# Nanobody mutations against a Spirosoma pentapeptide repeat-containing protein

Target sequence: MHTFYLQTCDGDLIAEVSIAENSLTMAVQQAIDNNIDLSDADFQGKNLDSLLAAGAQLNRANFSQSSLVGADFSGAQLKDTSFAYADLTGAIFSNSSLNLLTDFTGSIMMNTIYETG

Starting nanobody: QVQLQESGGGLVQAGDSLRLSCTTSGSMSSFDSVGWFRQAPGEEREFGASINNDGITIYADSVKGRFTISRDNAKNTVYLQMNSLKAEDTAVYYCAAVRRSRSGYRSYTIYWGQGTQVTVSS

Folding the sequences together gives this model.
């Protein structure tokens, strides 16, 4: 078993996730599947390729400098969320909740589905 | 000292088009994102559209397909082209710009224009 500690940007514990796989992506996936609110979560610089985050609560989360290749954020809450300098190749943002403060500065947007609605 | 000045508002008929302009007092590239909000009488100010320095655009569902945001860095101006206007588009339209600080995570300042009235009759 591998234990993952999901934390806010201020260092507060959101969830402790123990899974058989040594995969942060799978741990975050389990948290999302259990409807854990990941608002303010700190994922800076992490590898989260292929994350299935449809409908996830991720407002104000920090994905800056992360790898999110092929990640699915369809319908996710992403207000004030940072993707600055993230690799978003092939990522999907269909019907996600974005605002002026959602930050895509310097991100890689190859084949990214970006439009809301 | 940042100043945002909207122009191009007015009274139009349903189905008409209108183009709003927002001119910044400094270099447009000094803002991480620039965009438009609107506020109908008795409503909260709502996000409409934005464009960042990389040309990435975001649209609210209520305006997608009818409104187009663009910018002209040489003129320090951002535009909102509004097509197929409806009575529910009647609002004061505000230009907004975001400058992010590098001194902390999610440290930013939002600058607002004074607004321009758009009224869509019938």
């Amino acid at each position: 078993m591998h234990t993952f500690y999901l934390q806010t940007c201020d260092g507060d514990l959101i969830a402790e996730v123990s899974i058989a796989e040594n995969s942060l992506t799978m741990a975050v996936q389990q948290a999302i599947d259990n409807n854990i609110d990941l608002s303010d979560a700190d994922f800076q610089g992490k590898n989260l390729d292929s994350l299935l985050a449809a409908g996830a609560q991720l407002n104000r989360a920090n994905f800056s400098q992360s790898s999110l290749v092929g990640a699915d954020f369809s319908g996710a809450q992403l207000k004030d969320t940072s993707f600055a300098y993230a690799d978003l190749t092939g990522a999907i943002f269909s019907n996600s909740s974005l605002n002026l403060l959602t930050d895509f500065t310097g991100s890689i947007m190859m084949n990214t589905i970006y439009e809301t609605g | 000292q940042v100043q945002l000045q909207e122009s191009g508002g007015g009274l139009v008929q349903a189905g008409d088009s209108l183009r709003l302009s927002c001119t910044t007092s400094g270099s447009m590239s000094s803002f991480d994102s620039v965009g438009w909000f609107r506020q109908a009488p008795g409503e909260e100010r709502e996000f409409g559209a934005s464009i960042n320095n990389d040309g990435i655009t975001i649209y609210a569902d209520s305006v997608k397909g009818r409104f187009t945001i663009s910018r002209d860095n040489a003129k320090n101006t951002v535009y909102l082209q509004m097509n197929s206007l409806k009575a529910e588009d009647t609002a004061v339209y505000y230009c907004a710009a975001v400058r992010r600080s590098r001194s902390g995570y999610r440290s930013y300042t939002i600058y607002w224009g004074q607004g321009t009235q758009v009224t869509v009759s019938s």

The site lay in the target's loops. Target Leu100 and Leu101 met the nanobody's framework, CDR2 and CDR3. CDR2 also covered target Leu98, Phe104 and Met109, while CDR3 reached Arg60 and Asp103. Numbering is sequential along each chain and follows no antibody scheme.

All structures and outcomes here were computed rather than measured, so real binding may differ. Each mutant was compared with the parent, the best design up to that point.

## 1. I58A

Predicted affinity was much higher with I58A, which became the parent. In CDR2, isoleucine had packed on target Leu98, whereas alanine reached both Leu98 and Asn99. Binder Ser33 gained a hydrogen bond to the target's Leu100 backbone, and binder Thr57 met target Thr116. The smaller side chain probably let the surfaces settle closer.

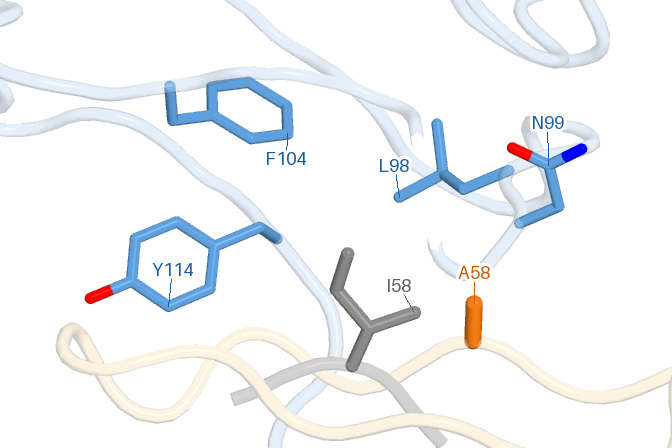
I58A near target Leu98, Asn99, Phe104 and Tyr114, with the old side chain gray, the new one orange and target residues blue. Each close-up shows one of several predicted models, with close polar atoms joined by dashes; the discussion ignores those that don't recur across predictions.

## 2. V98F

V98F, in CDR3, was predicted to be very harmful. Valine had rested against target Leu100 and Leu101, and the mutant had no reliable pose. An aromatic ring was probably too bulky for that space.

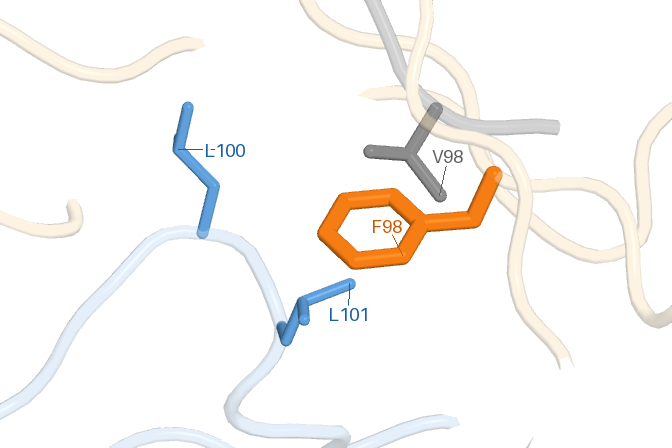
V98F beside target Leu100 and Leu101.

## 3. R102P

R102P left predicted affinity about the same, and the parent was kept. Neither arginine nor proline at this CDR3 position touched the target consistently, which may explain the tolerance.

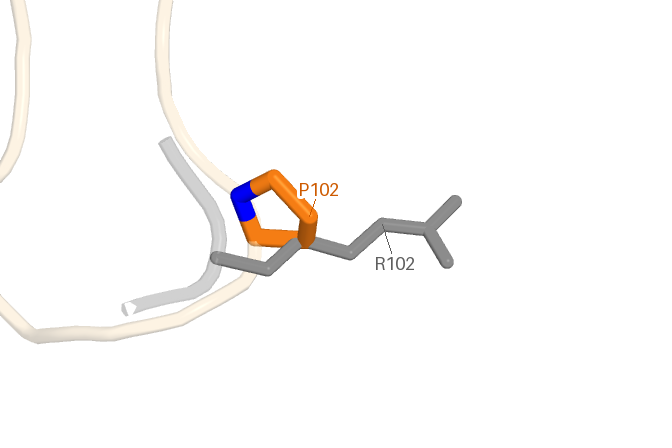
R102P, with no target residue near enough to draw.

## 4. I56E

With I56E, predicted affinity was far lower. Ile56 of CDR2 had lain on target Phe104, Met109 and Tyr114, and the mutant could not be placed with confidence. Burying a carboxylate against this hydrophobic patch would probably be costly.

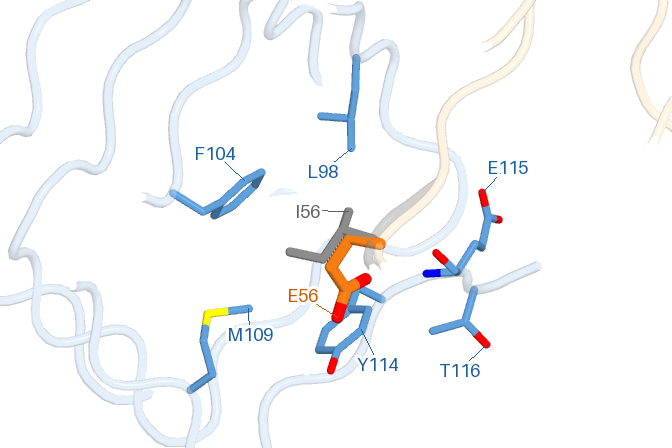
I56E laid onto the parent's pose, near target Phe104, Met109 and Tyr114.

## 5. G55R/R100K

The pair G55R/R100K was predicted to be harmful. In CDR2, Gly55 had only grazed the target's C-terminus, while Arg55 made a backbone-to-backbone hydrogen bond with target Gly117. In CDR3, Lys100 kept arginine's salt bridge to target Asp103 but lost its hydrogen bond to the Leu101 backbone. Binder Arg106 also lost its bond to the target's Asp80 backbone. These losses may have outweighed the gain.

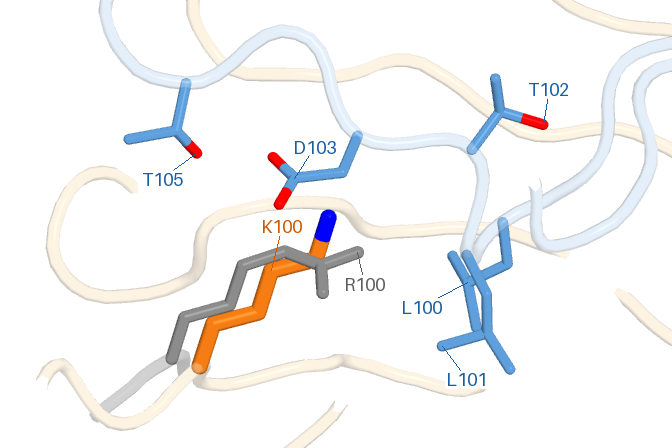
R100K from the double mutant, near target Leu101 and Asp103.

## 6. I56S/R106K

I56S/R106K gave a much lower predicted affinity. No dependable pose emerged. Serine removed most of the side chain covering the target's Phe104 patch, and lysine replaced a CDR3 arginine that had hydrogen-bonded to the backbones of target Arg60 and Asp80. Either change could have been responsible.

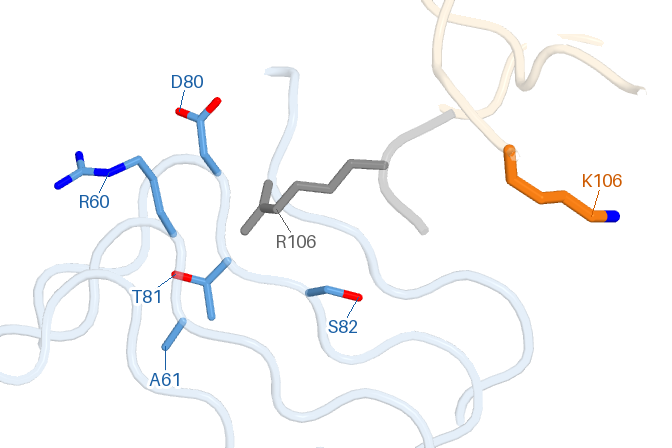
R106K laid onto the parent's pose, near target Arg60 and Asp80.

## 7. R100K

On its own, R100K was predicted to be strongly harmful. The salt bridge to target Asp103 again survived, while the bonds to the target's Leu101 and Asp80 backbones disappeared as in mutant 5. Positive charge alone was evidently insufficient. The milder loss in mutant 5 suggested that G55R had partly compensated.

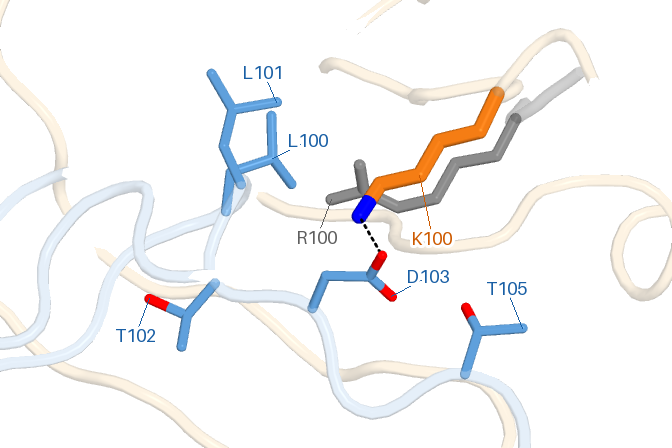
R100K alone, near target Leu101, Thr102 and Asp103.

## 8. S50Y/D54E

Predicted affinity was far lower for the CDR2 pair S50Y/D54E. Ser50 had packed only on target Leu100, whereas tyrosine added Leu98, Asn99 and a hydrogen bond to the Thr102 backbone. Glu54 packed on target Phe104, which aspartate had only brushed. However, binder Phe47 lost target Leu100 and binder Ala58 lost Asn99. Tyrosine may have crowded its neighbours, though neither mutation was tested alone.

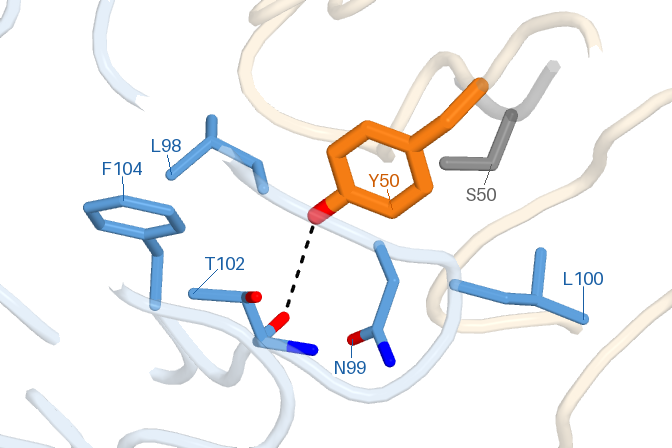
S50Y among target Leu98, Asn99, Leu100 and Thr102.

## 9. I56D

I56D was predicted to be very harmful. Like glutamate, aspartate left the pose uncertain, reinforcing the inference that the target's Phe104, Met109 and Tyr114 called for a nonpolar partner.

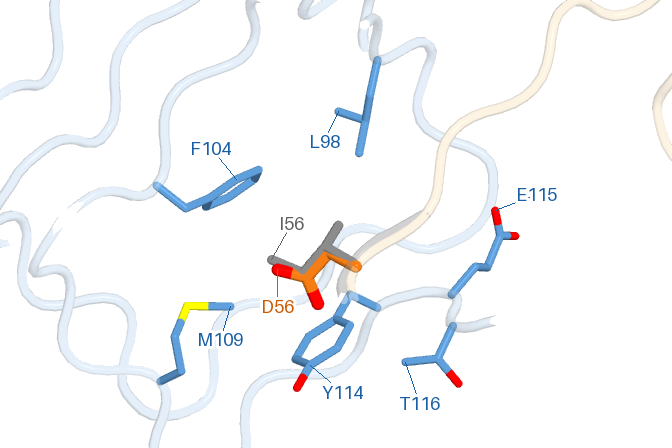
I56D laid onto the parent's pose, near target Phe104, Met109 and Tyr114.

## 10. Y105V

Y105V, in CDR3, was predicted to be harmless but no improvement, so the parent stayed. Tyrosine had packed on target Asn62 and Ser82, while valine made no lasting contact. That packing apparently contributed little in this parent.

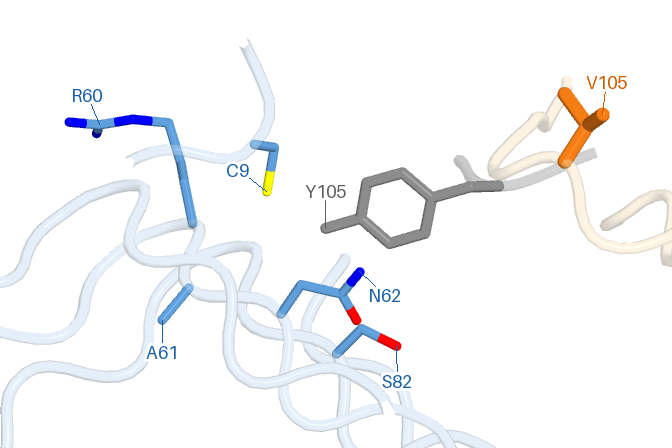
Y105V near target Asn62 and Ser82.

## 11. D54L

Predicted affinity hardly changed with D54L, and it was not adopted. Aspartate had skimmed target Phe104 and Tyr114, and leucine merely skimmed these and Met109. The position was probably too peripheral for added hydrophobicity to help.

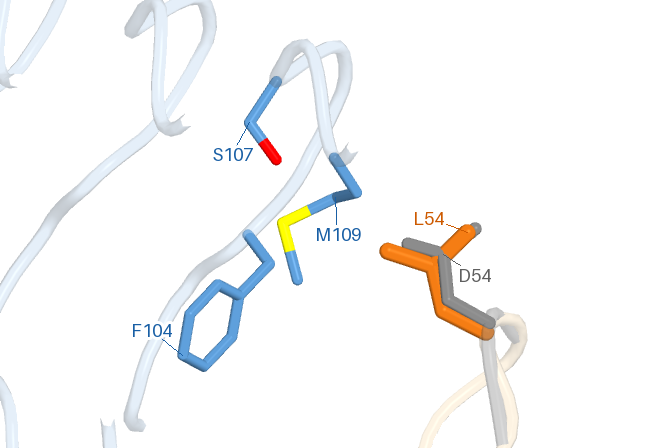
D54L near target Phe104, Ser107 and Met109.

## 12. I56L

I56L lowered predicted affinity, though less than the acidic replacements had. Leucine kept target Phe104 and Tyr114 but lost Met109, and binder Ala58 lost target Asn99. Since the two side chains are isomers, shape seemed to matter alongside hydrophobicity.

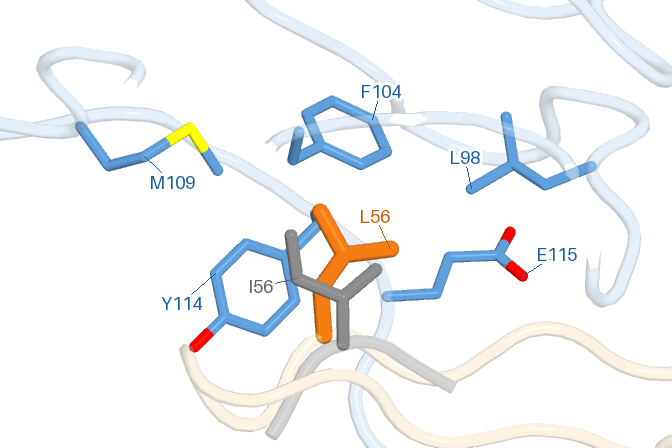
I56L against target Phe104, Met109 and Tyr114.

## 13. R100F

R100F was predicted to be helpful and became the parent. Phenylalanine gave up the salt bridge to target Asp103 and the hydrogen bond to the Leu101 backbone, but packed on both residues. Binder Arg106 traded its bonds to the target's Arg60 and Asp80 backbones for a salt bridge with Asp80. Engaging Leu101, which lysine had failed to do, may have mattered more than charge.

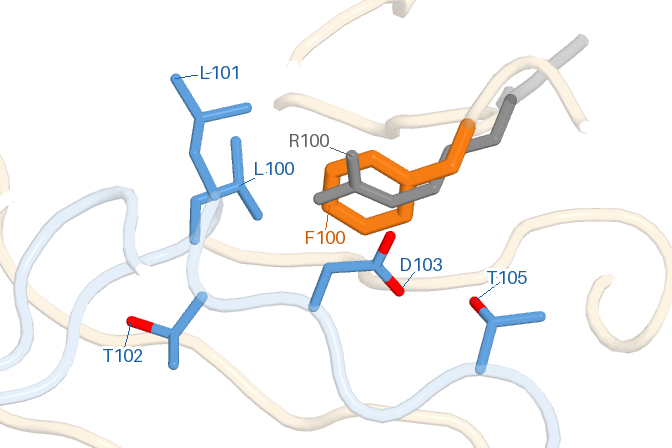
R100F beside target Leu101 and Asp103.

## 14. A58S/I110V

For A58S/I110V, predicted affinity was much lower. Ser58 still packed on target Leu98 and hydrogen-bonded to its backbone, but lost Asn99. In CDR3, Val110 gave up isoleucine's faint contact with target Leu101. A hydroxyl may have fitted poorly at position 58, but the two effects could not be separated.

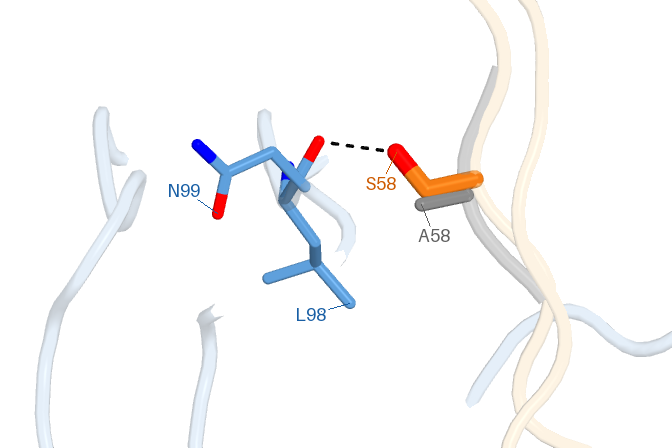
A58S beside target Leu98 and Asn99.

## 15. S33A/R102P

S33A/R102P had a higher predicted affinity and was carried forward as the parent. In CDR1, Ser33 had packed on target Leu100 and bonded to its backbone, whereas alanine only grazed it. Arg102, which in the parent packed on target Thr105, gave way to a proline that brushed target Tyr85. These weaker contacts did not explain the gain. R102P had been neutral in an earlier parent, but S33A was never tested alone, so the credit remained open.

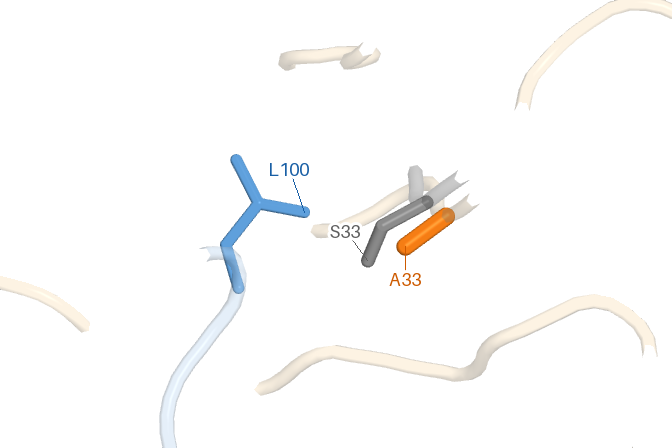
S33A beside target Leu100.

## 16. Y105R

Y105R was predicted to be harmful. In this parent, tyrosine packed on target Cys9, Asn62 and Ser82 and hydrogen-bonded to the Arg60 backbone, while arginine found no stable partner. Binder Asp54 also lost its backbone hydrogen bond to target Tyr114. Valine had been tolerated earlier, so either tyrosine had grown more important or a positive charge was unwelcome near target Arg60.

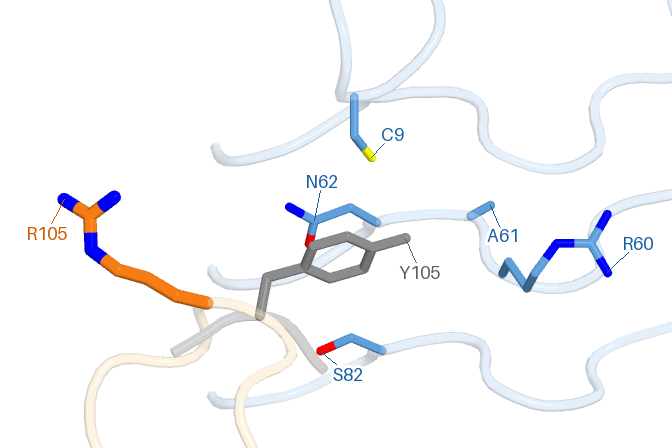
Y105R near target Cys9, Arg60, Asn62 and Ser82.

## 17. A58I/Y105R

Predicted affinity was far lower with A58I/Y105R. The pose shifted, and Arg105 exchanged tyrosine's contacts for a salt bridge to target Asp103 and a hydrogen bond to Thr105. Ile58 packed on target Leu98 and Phe104 but lost Asn99. Binder Asp54 and Thr57 lost their hydrogen bonds to target Tyr114 and Glu115. The drop exceeded that of Y105R alone, suggesting that bulk at position 58 displaced CDR2.

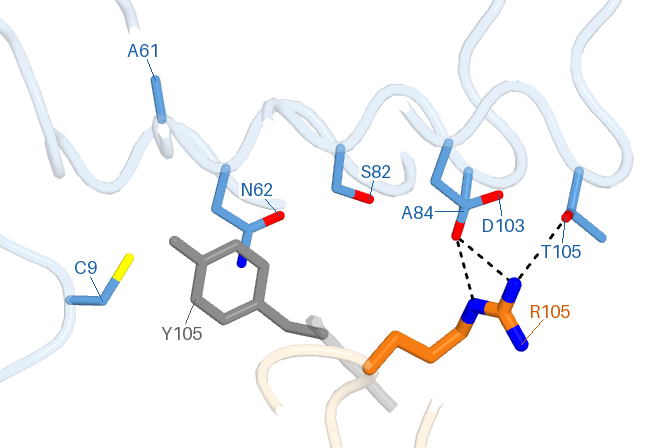
Y105R from the double mutant, near target Asn62, Asp103 and Thr105.

## The resulting design

The best design was mutant 15, carrying S33A/I58A/R100F/R102P. Its predicted affinity was far higher than the starting nanobody's, and its interface was modelled with confidence.

Final sequence: QVQLQESGGGLVQAGDSLRLSCTTSGSMSSFDAVGWFRQAPGEEREFGASINNDGITAYADSVKGRFTISRDNAKNTVYLQMNSLKAEDTAVYYCAAVRFSPSGYRSYTIYWGQGTQVTVSS

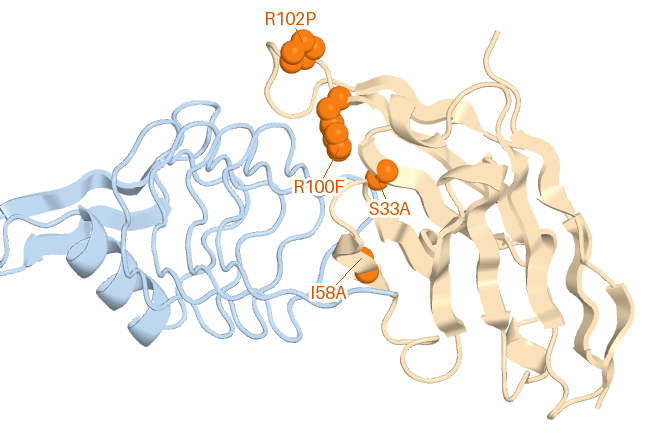
The final complex, with the target pale blue, the binder pale orange and side chains that differ from the start as orange spheres.

## What this target wants

The predictions favored close, mostly nonpolar packing around target Leu100 and Leu101. Binder Phe37, Phe47, Ser50 and Val98 met the first leucine, and Val98, Phe100, Tyr108 and Ile110 met the second. At binder position 100, an aromatic ring did better than either positive side chain.

In CDR2, they favored a small alanine at 58 against target Leu98 and Asn99, and isoleucine at 56 on target Phe104, Met109 and Tyr114. The backbones of binder Asp54 and Thr57 bonded to target Tyr114 and Glu115. Binder Tyr105 and Arg106 held the edge near target Arg60 and Asp80, while the side chains at 54 and 102 tolerated change.

The predictions argued against bulk at binder positions 58 and 98, and possibly 50, as well as acidic residues or leucine at 56, lysine at 100 and arginine at 105. New hydrogen bonds or salt bridges gave no net benefit in mutants that also lost packing against target Asn99.